The target is perlucin-like protein isoform X1 from Mercenaria mercenaria.

Target sequence: MKPVLGFPRSGLKNDSILVTSASCPDGWVSHRSSCYWFTKDRFSFHDAENYCQGQHAFGHLVQVDDSTENSFIKDTLKAMHGAHRWMGLTDEKEEGTWVWVGSNTPTNFTDWFPGQPNSNTGEEDCVIFTNYNGYRWYDVSCNSNYEPICEMPSSGPVVG

Starting binder sequence: MKTMNEILKEYGKAKQDKDEAAMKEILSVEDPIKRETVKKYAAAKSKEERHAAIREYLAKEAQ

In silico complex, binder last:
């Protein structure tokens, strides 16, 4: 006898979407081993990081490790017609040394718009995806207000 | 008591600062589940491996 998974799901013959929790909470976007949250609230850089930490025990401003992840985020922002967005990258501790606040590790991947970073005064120590240039990276003042992208580990793959 | 995330962030800072004494101290955390998690996280070569270490920790904590 084949398994019957449950009344809301097993009673249908069509291709209705299974209403189960994926590896991410409702409203978060799943990609690879991560969940991403695209809130419309705007914050300074450090308030944005605090906000993301408040969403989950391992929440943080997004950390971008490779081109595939970068493309996913940029494509998502384009589809949303999104604004500029914080990522968790800063060189506040040491000018020119870019570190992810979520892990306190230096970056080994970047997608700077040509000519960036270009902090002539050393006061542009935080990084956004800018909607002007296909969401390429720009260094900006950490005191500016932008919408964050929060990231956390997914809970694991859901069978399906 | 420090949370697992605080421990992981402190380890990252110690590594960035090349503070080997701090790294050694953090790797000696008494809780064996947290200690194993730090070791796996520190050895990870990708975000996926770091996330796997965190998932293992959360699964054990939920038990």
């Amino acid at each position: 006898m084949k398994p019957v998974l449950g009344f809301p799901r097993s009673g249908l013959k069509n291709d209705s979407i299974l209403v189960t929790s994926a590896s991410c909470p409702d409203g978060w976007v799943s990609h690879r081993s991560s969940c991403y949250w695209f809130t419309k609230d705007r914050f300074s850089f450090h308030d944005a990081e605090n906000y993301c930490q408040g969403q989950h025990a391992f929440g943080h401003l997004v950390q971008v490790d490779d081109s595939t992840e970068n493309s996913f985020i940029k494509d998502t922002l384009k589809a949303m017609h999104g604004a500029h967005r914080w990522m968790g990258l800063t060189d506040e501790k040491e000018e020119g040394t870019w570190v992810w606040v979520g892990s306190n590790t230096p970056t080994n991947f970047t997608d700077w718009f040509p000519g960036q970073p270009n902090s002539n005064t050393g006061e542009e120590d935080c990084v956004i995806f800018t909607n002007y240039n296909g969401y390429r990276w720009y260094d900006v003042s950490c005191n500016s207000n932008y919408e964050p992208i929060c990231e956390m580990p997914s809970s694991g793959p859901v069978v399906g | 008591m420090k949370t697992m995330n605080e421990i992981l962030k402190e380890y990252g800072k110690a590594k960035q600062d090349k503070d080997e004494a701090a790294m050694k101290e953090i790797l000696s955390v008494e809780d064996p589940i947290k200690r194993e998690t730090v070791k796996k996280y520190a050895a990870a070569k990708s975000k996926e491996e770091r996330h796997a270490a965190i998932r293992e920790y959360l699964a054990k904590e939920a038990q």

Every structure and outcome here is computed by a prediction model, and none is measured in an experiment.

The first mutant carries K47F. In the starting design, K47 on the binder's fourth helix forms salt bridges with the target's E69 and E151, hydrogen-bonds to the backbone of Q63 and lies against D65. The mutant scores far below the start, and the model cannot place it on the target with confidence. Phenylalanine offers neither a charge nor a hydrogen-bond donor, so it probably leaves this acidic pocket unsatisfied.

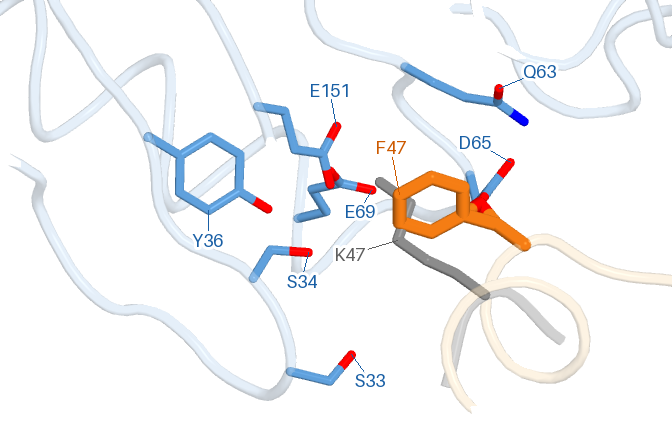
K47F beside the target's Q63, D65, E69 and E151, with the old side chain in gray, the new one in orange and target residues in blue. Dashes in these pictures mark polar contacts in a single prediction; the text counts only contacts that most of the models share.

K13R alters a lysine on the first helix that rests on the target's N104, near the like charge of K93. It scores about level with the start, which remains the running best. The arginine still rests on N104, suggesting that either long, basic side chain serves here.

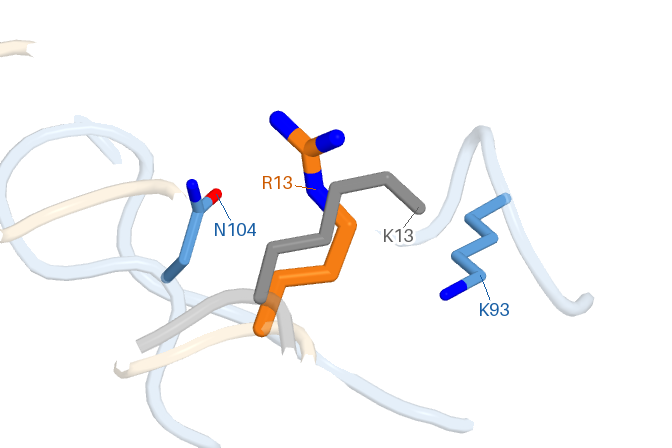
K13R with the target's K93 and N104.

L8Y, D17H and K47N come together. L8 only grazes the target's F58, D17 pairs with its K93, and K47 fills the acidic pocket. This is a far poorer predicted binder, with no reliable placement. Losing the charge of K47 could be enough, as K47F suggests, but the other edits may contribute.

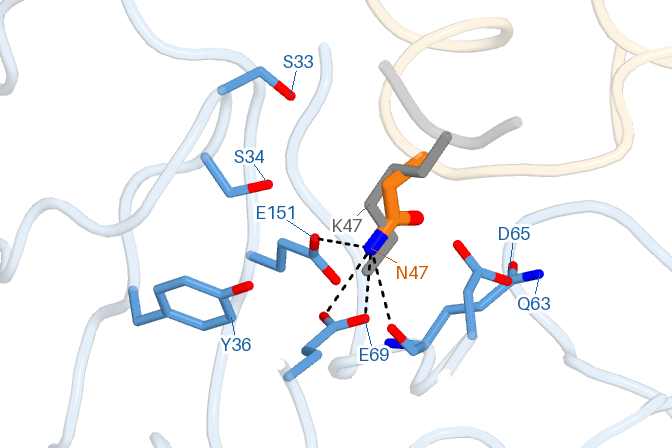
K47N with the target's Q63, D65, E69 and E151.

The next mutant combines K9A, D17E and I54P. K9 forms a salt bridge with the target's E49 and a backbone hydrogen bond to N104, D17 pairs with K93, and I54 lies against F58 and P153. The combination scores below the running best. E17 keeps the salt bridge and P54 touches the same partners, while A9 only brushes N104. Proline may strain the fourth helix, though its effect cannot be separated from the lost contacts at position 9.

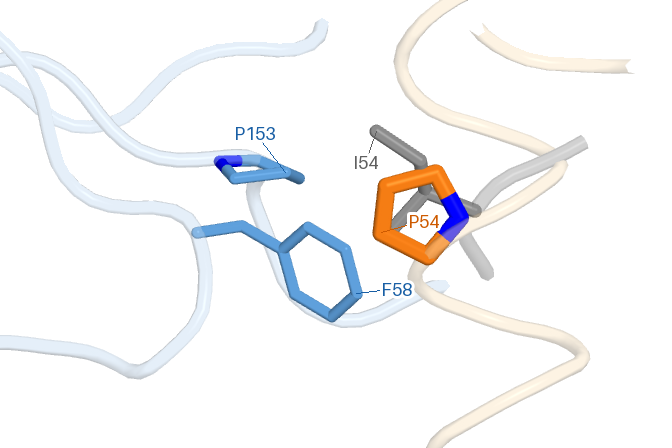
I54P with the target's F58 and P153.

Q16M, H51Q and Y57I follow. Q16 touches the target's V99 and Y57 its F58, while H51 hydrogen-bonds to S33 and sits against S34 and P153. The mutant is expected to be a much weaker binder. M16 still reaches V99, Q51 moves its hydrogen bonding to S34, and I57 hardly reaches F58. Giving up the rings at 51 and 57 may leave the target's surface less well covered, but no edit is isolated.

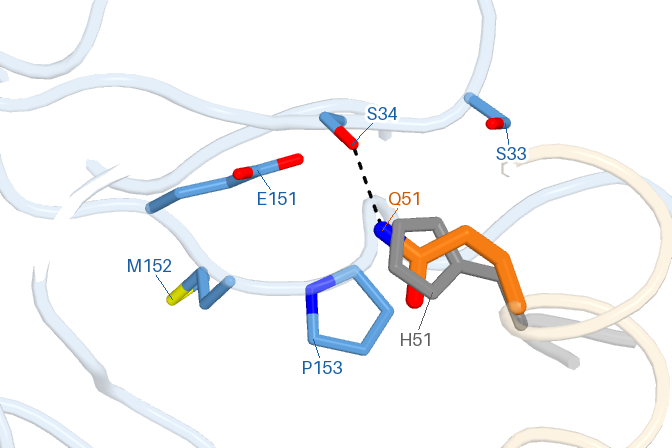
H51Q with the target's S33, S34 and P153.

N5E is paired with H51F. N5 hydrogen-bonds to the backbone of the target's A57 and leans on F58, and H51 hydrogen-bonds to S33. The pair makes a poorer predicted binder. E5 touches A57 and F58 without the hydrogen bond, and F51 settles against E151, M152 and P153. The binder's K9 also loses its bonds to E49 and N104, and its Y57 leaves F58. Both edits give up hydrogen bonds, so this mutant alone cannot say which is costly.

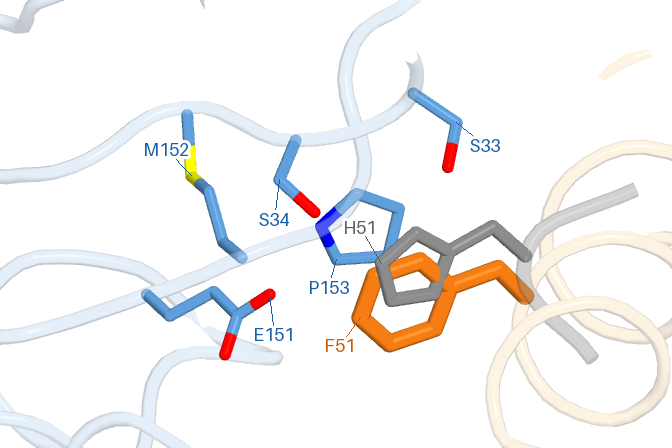
H51F with the target's S33, E151, M152 and P153.

R50L replaces the arginine that forms a salt bridge with the target's D65. It scores far below the running best. The binder shifts on the target, L50 lands against S103, and K9 loses its bonds to E49 and N104. A long, basic side chain beside the acidic pocket may help hold the binder's orientation.

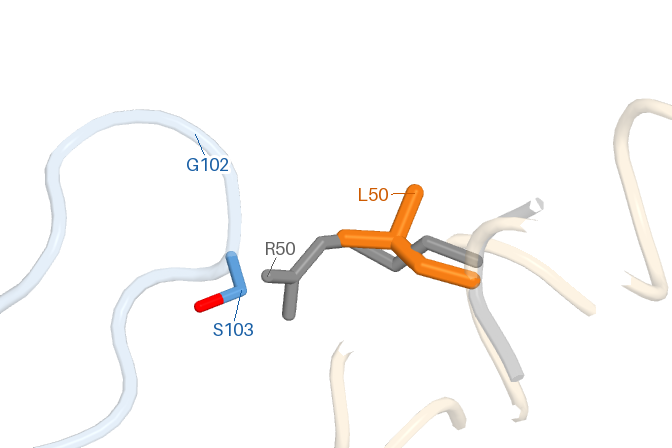
R50L with the target's G102 and S103, the old binder overlaid on the new pose.

H51S and I54L change neighbors on one face of the fourth helix, where H51 meets the target's S33, S34 and P153, and I54 meets F58 and P153. The result is expected to be a far weaker binder, and its position is uncertain. Serine probably leaves a gap over P153, and leucine may fit differently from isoleucine, but their shares are unknown.

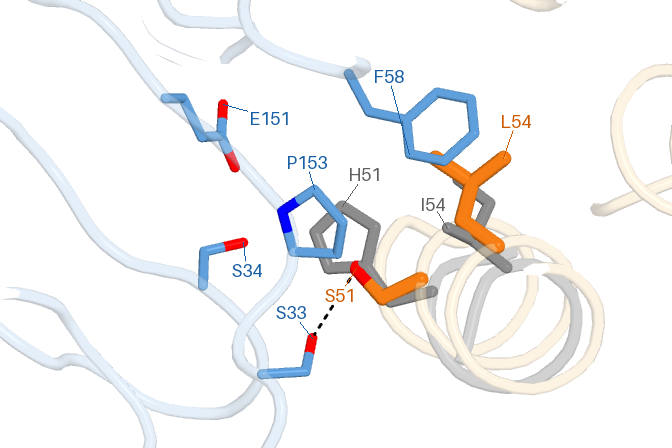
H51S and I54L with the target's S33, S34, F58 and P153.

E48R reverses the charge of a glutamate paired with the target's R32. The mutant scores below the running best. R48 only skims S33, and the binder's N5 and R55 lose hydrogen bonds. Putting a positive charge near R32 is a likely cause.

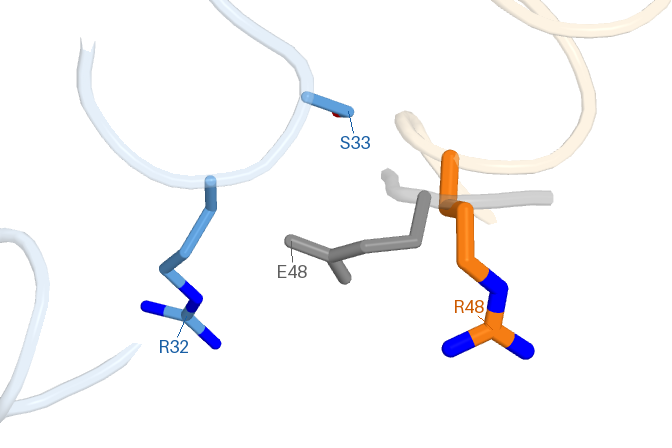
E48R with the target's R32 and S33.

A59E edits a residue on the fourth helix that has no lasting contact with the target. It is a better predicted binder and becomes the running best. The glutamate makes no lasting contact either, and the binder's R55 loses its bond to the backbone of S33, so the contacts do not explain the gain.

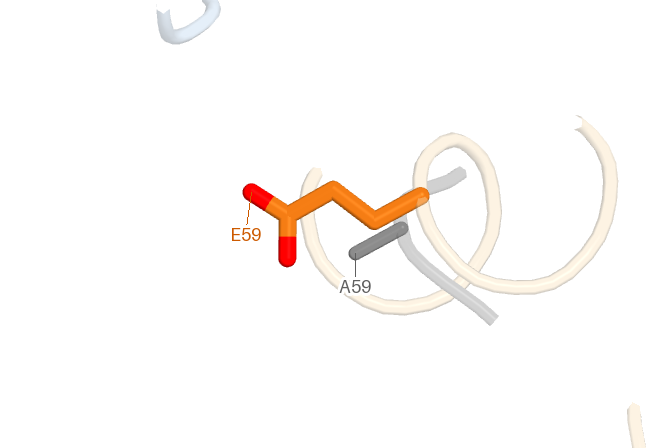
A59E, with no target residue near enough to be drawn.

On that background come K9V, K13R and H51F. K9 now touches the target's G102 and bonds through its backbone to N104, K13 rests on N104, and H51 hydrogen-bonds to S33. The mutant scores above the running best, and all three edits are carried forward. V9 keeps the backbone bond, R13 hardly touches N104, and F51 spreads over S34, E151, M152 and P153. The binder's N5 gains a hydrogen bond to H60.

The broad packing of the phenyl ring may help, but the credit belongs to the set. The salt bridges from the binder's E48 and R50 disappear, so neither seems essential in this design.

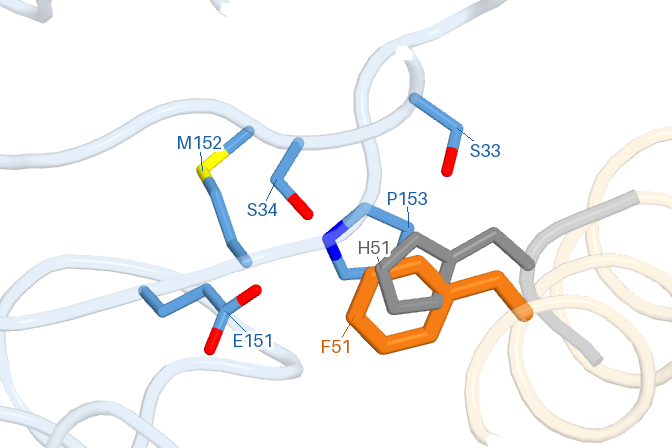
H51F with the target's S33, S34, E151, M152 and P153.

N5E is now tried alone, replacing an asparagine that hydrogen-bonds to the target's H60 and the backbone of A57. This mutant is expected to be a much weaker binder. E5 bonds to the backbone of F58 instead, and the binder's R55 lets go of S154. The short, neutral amide probably suits this loop because it can both donate and accept hydrogen bonds. The result also suggests that N5E accounts for the earlier loss alongside H51F.

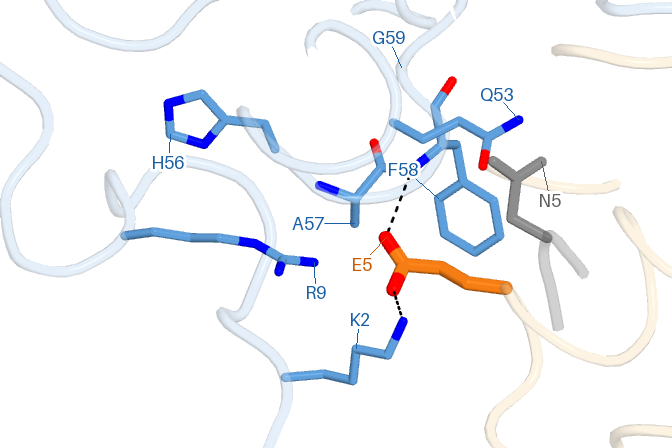
N5E with the target's Q53, A57, F58 and G59.

L8Y, D17W and R55Q are combined. L8 now lies against the target's F58, D17 pairs with K93, and R55 hydrogen-bonds to S33 and S154. The mutant scores far below the running best and has no dependable placement. Tyrosine could crowd F58, tryptophan cannot form the salt bridge, and glutamine has less reach than arginine. Any of these could be responsible.

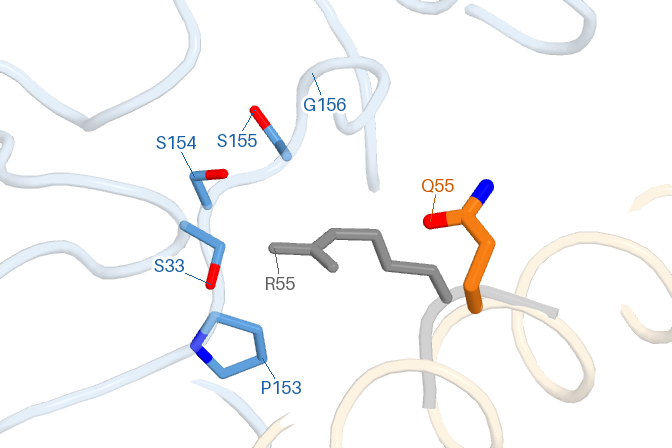
R55Q with the target's S33, P153 and S154.

G12A and Q16A both sit on the first helix, where G12 grazes the target's N104 and Q16 rests on K93. The mutant is expected to bind about as well as the running best and is not kept. Both alanines make only glancing contact, A12 with G102, S103 and N104, and A16 with K93 and N104. The glutamine seems to contribute little, unless the edits offset each other.

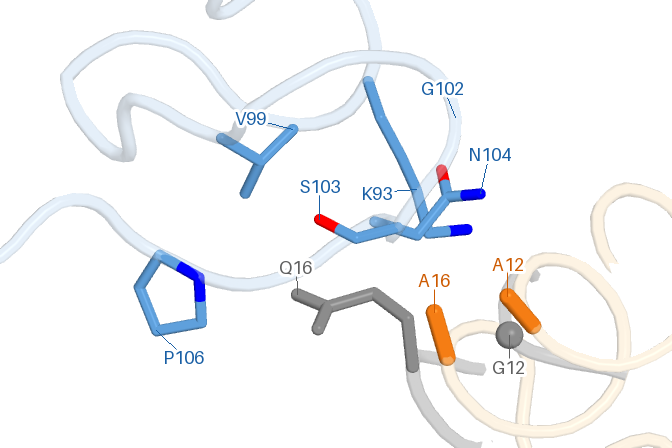
G12A and Q16A with the target's K93, G102, S103 and N104.

K47H, R50N and F51Y change a stretch of the fourth helix. K47 here forms salt bridges with the target's D65, E69 and E151, R50 lies on S103, and F51 covers S34 and E151 through P153. This is a far poorer predicted binder. H47 hydrogen-bonds to D65 but forms no salt bridge, N50 scarcely reaches S103, and Y51 keeps most of the ring's packing. A shorter, largely neutral residue at 47 is the likeliest cause, in line with K47F, though it is not isolated.

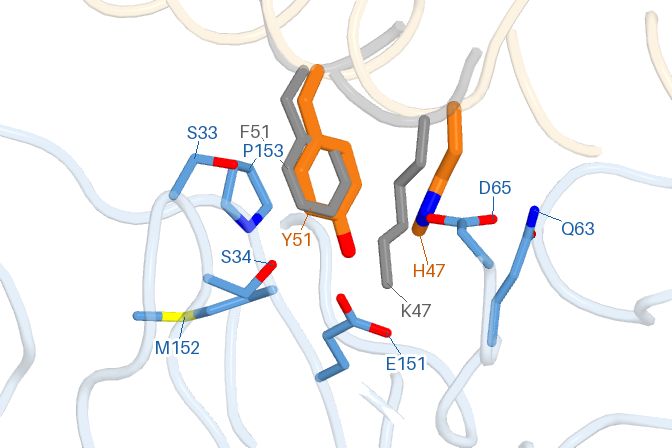
K47H and F51Y with the target's Q63, D65, E151, M152 and P153.

N5S comes with R13K. N5 bonds to the target's A57 and H60, whereas R13 only brushes N104. The mutant scores below the running best. S5 still touches A57 and F58 but makes neither hydrogen bond, and K13 has no lasting contact. Since lysine and arginine scored alike at 13 earlier, the loss more likely comes from serine being too short to bridge the loop.

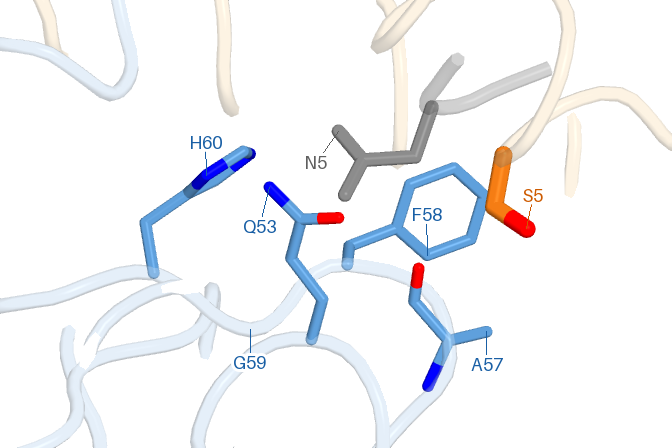
N5S with the target's A57, F58 and H60.

Q16R is joined by L27R. Q16 rests on the target's K93, and L27, on the second helix, has no lasting target contact. The mutant is expected to be a stronger binder, and both edits are kept. R16 stretches across K93, V99 and N104 and hydrogen-bonds to N104, while R27 stays clear of the target. The added contact may outweigh the like charge of K93, although an indirect effect of L27R cannot be excluded.

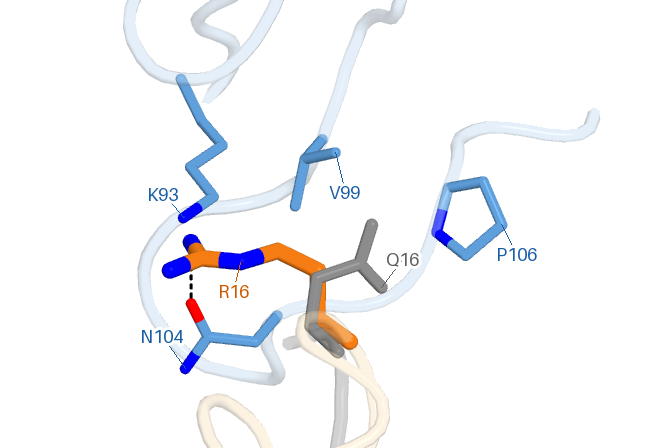
Q16R with the target's K93, V99 and N104.

This design is the overall best. It carries K9V, K13R, Q16R, L27R, H51F and A59E, and it is a far better predicted binder than the start, with a confidently modelled interface.

Final binder sequence: MKTMNEILVEYGRAKRDKDEAAMKEIRSVEDPIKRETVKKYAAAKSKEERFAAIREYLEKEAQ

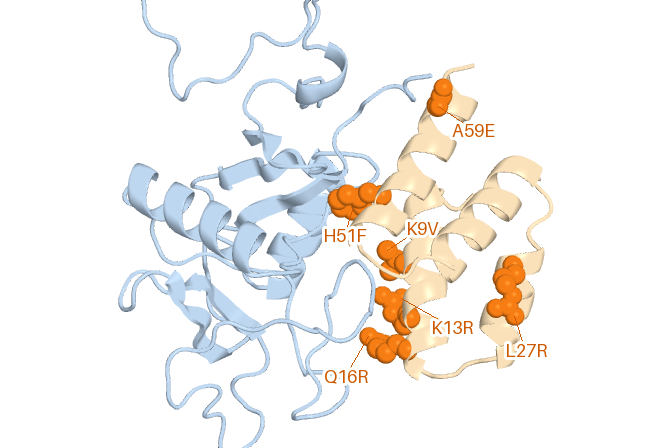
The final complex, with the target in pale blue, the binder in pale orange and the side chains that differ from the start as orange spheres.

The predictions favor a binder with lysine at 47, reaching into the target's acidic pocket of D65, E69 and E151, and asparagine at 5, bonding to A57 and H60. Single edits support both choices. They also favor keeping arginine at 50 and avoiding it at 48, even though the original salt bridges from those positions do not persist.

Around these polar anchors, the favored design covers the target's F58 with M4, I54, Y57 and L58, and its P153 with F51 and I54. R55 bonds to the backbone of S33 and S154, D17 pairs with K93, and R16 spans K93, V99 and N104. The evidence for these side chains comes from combined edits or contacts alone, so it is less certain. The binder's position 13 accepts lysine or arginine, and position 9 can be valine, since its bond to N104 uses the backbone.

The predictions most clearly disfavor losing the positive charge at 47, glutamate at 5 and leucine at 50. With less certainty, they also disfavor serine at 5, small or flexible polar residues at 51, proline at 54, and tyrosine at 8 together with loss of the acid at 17.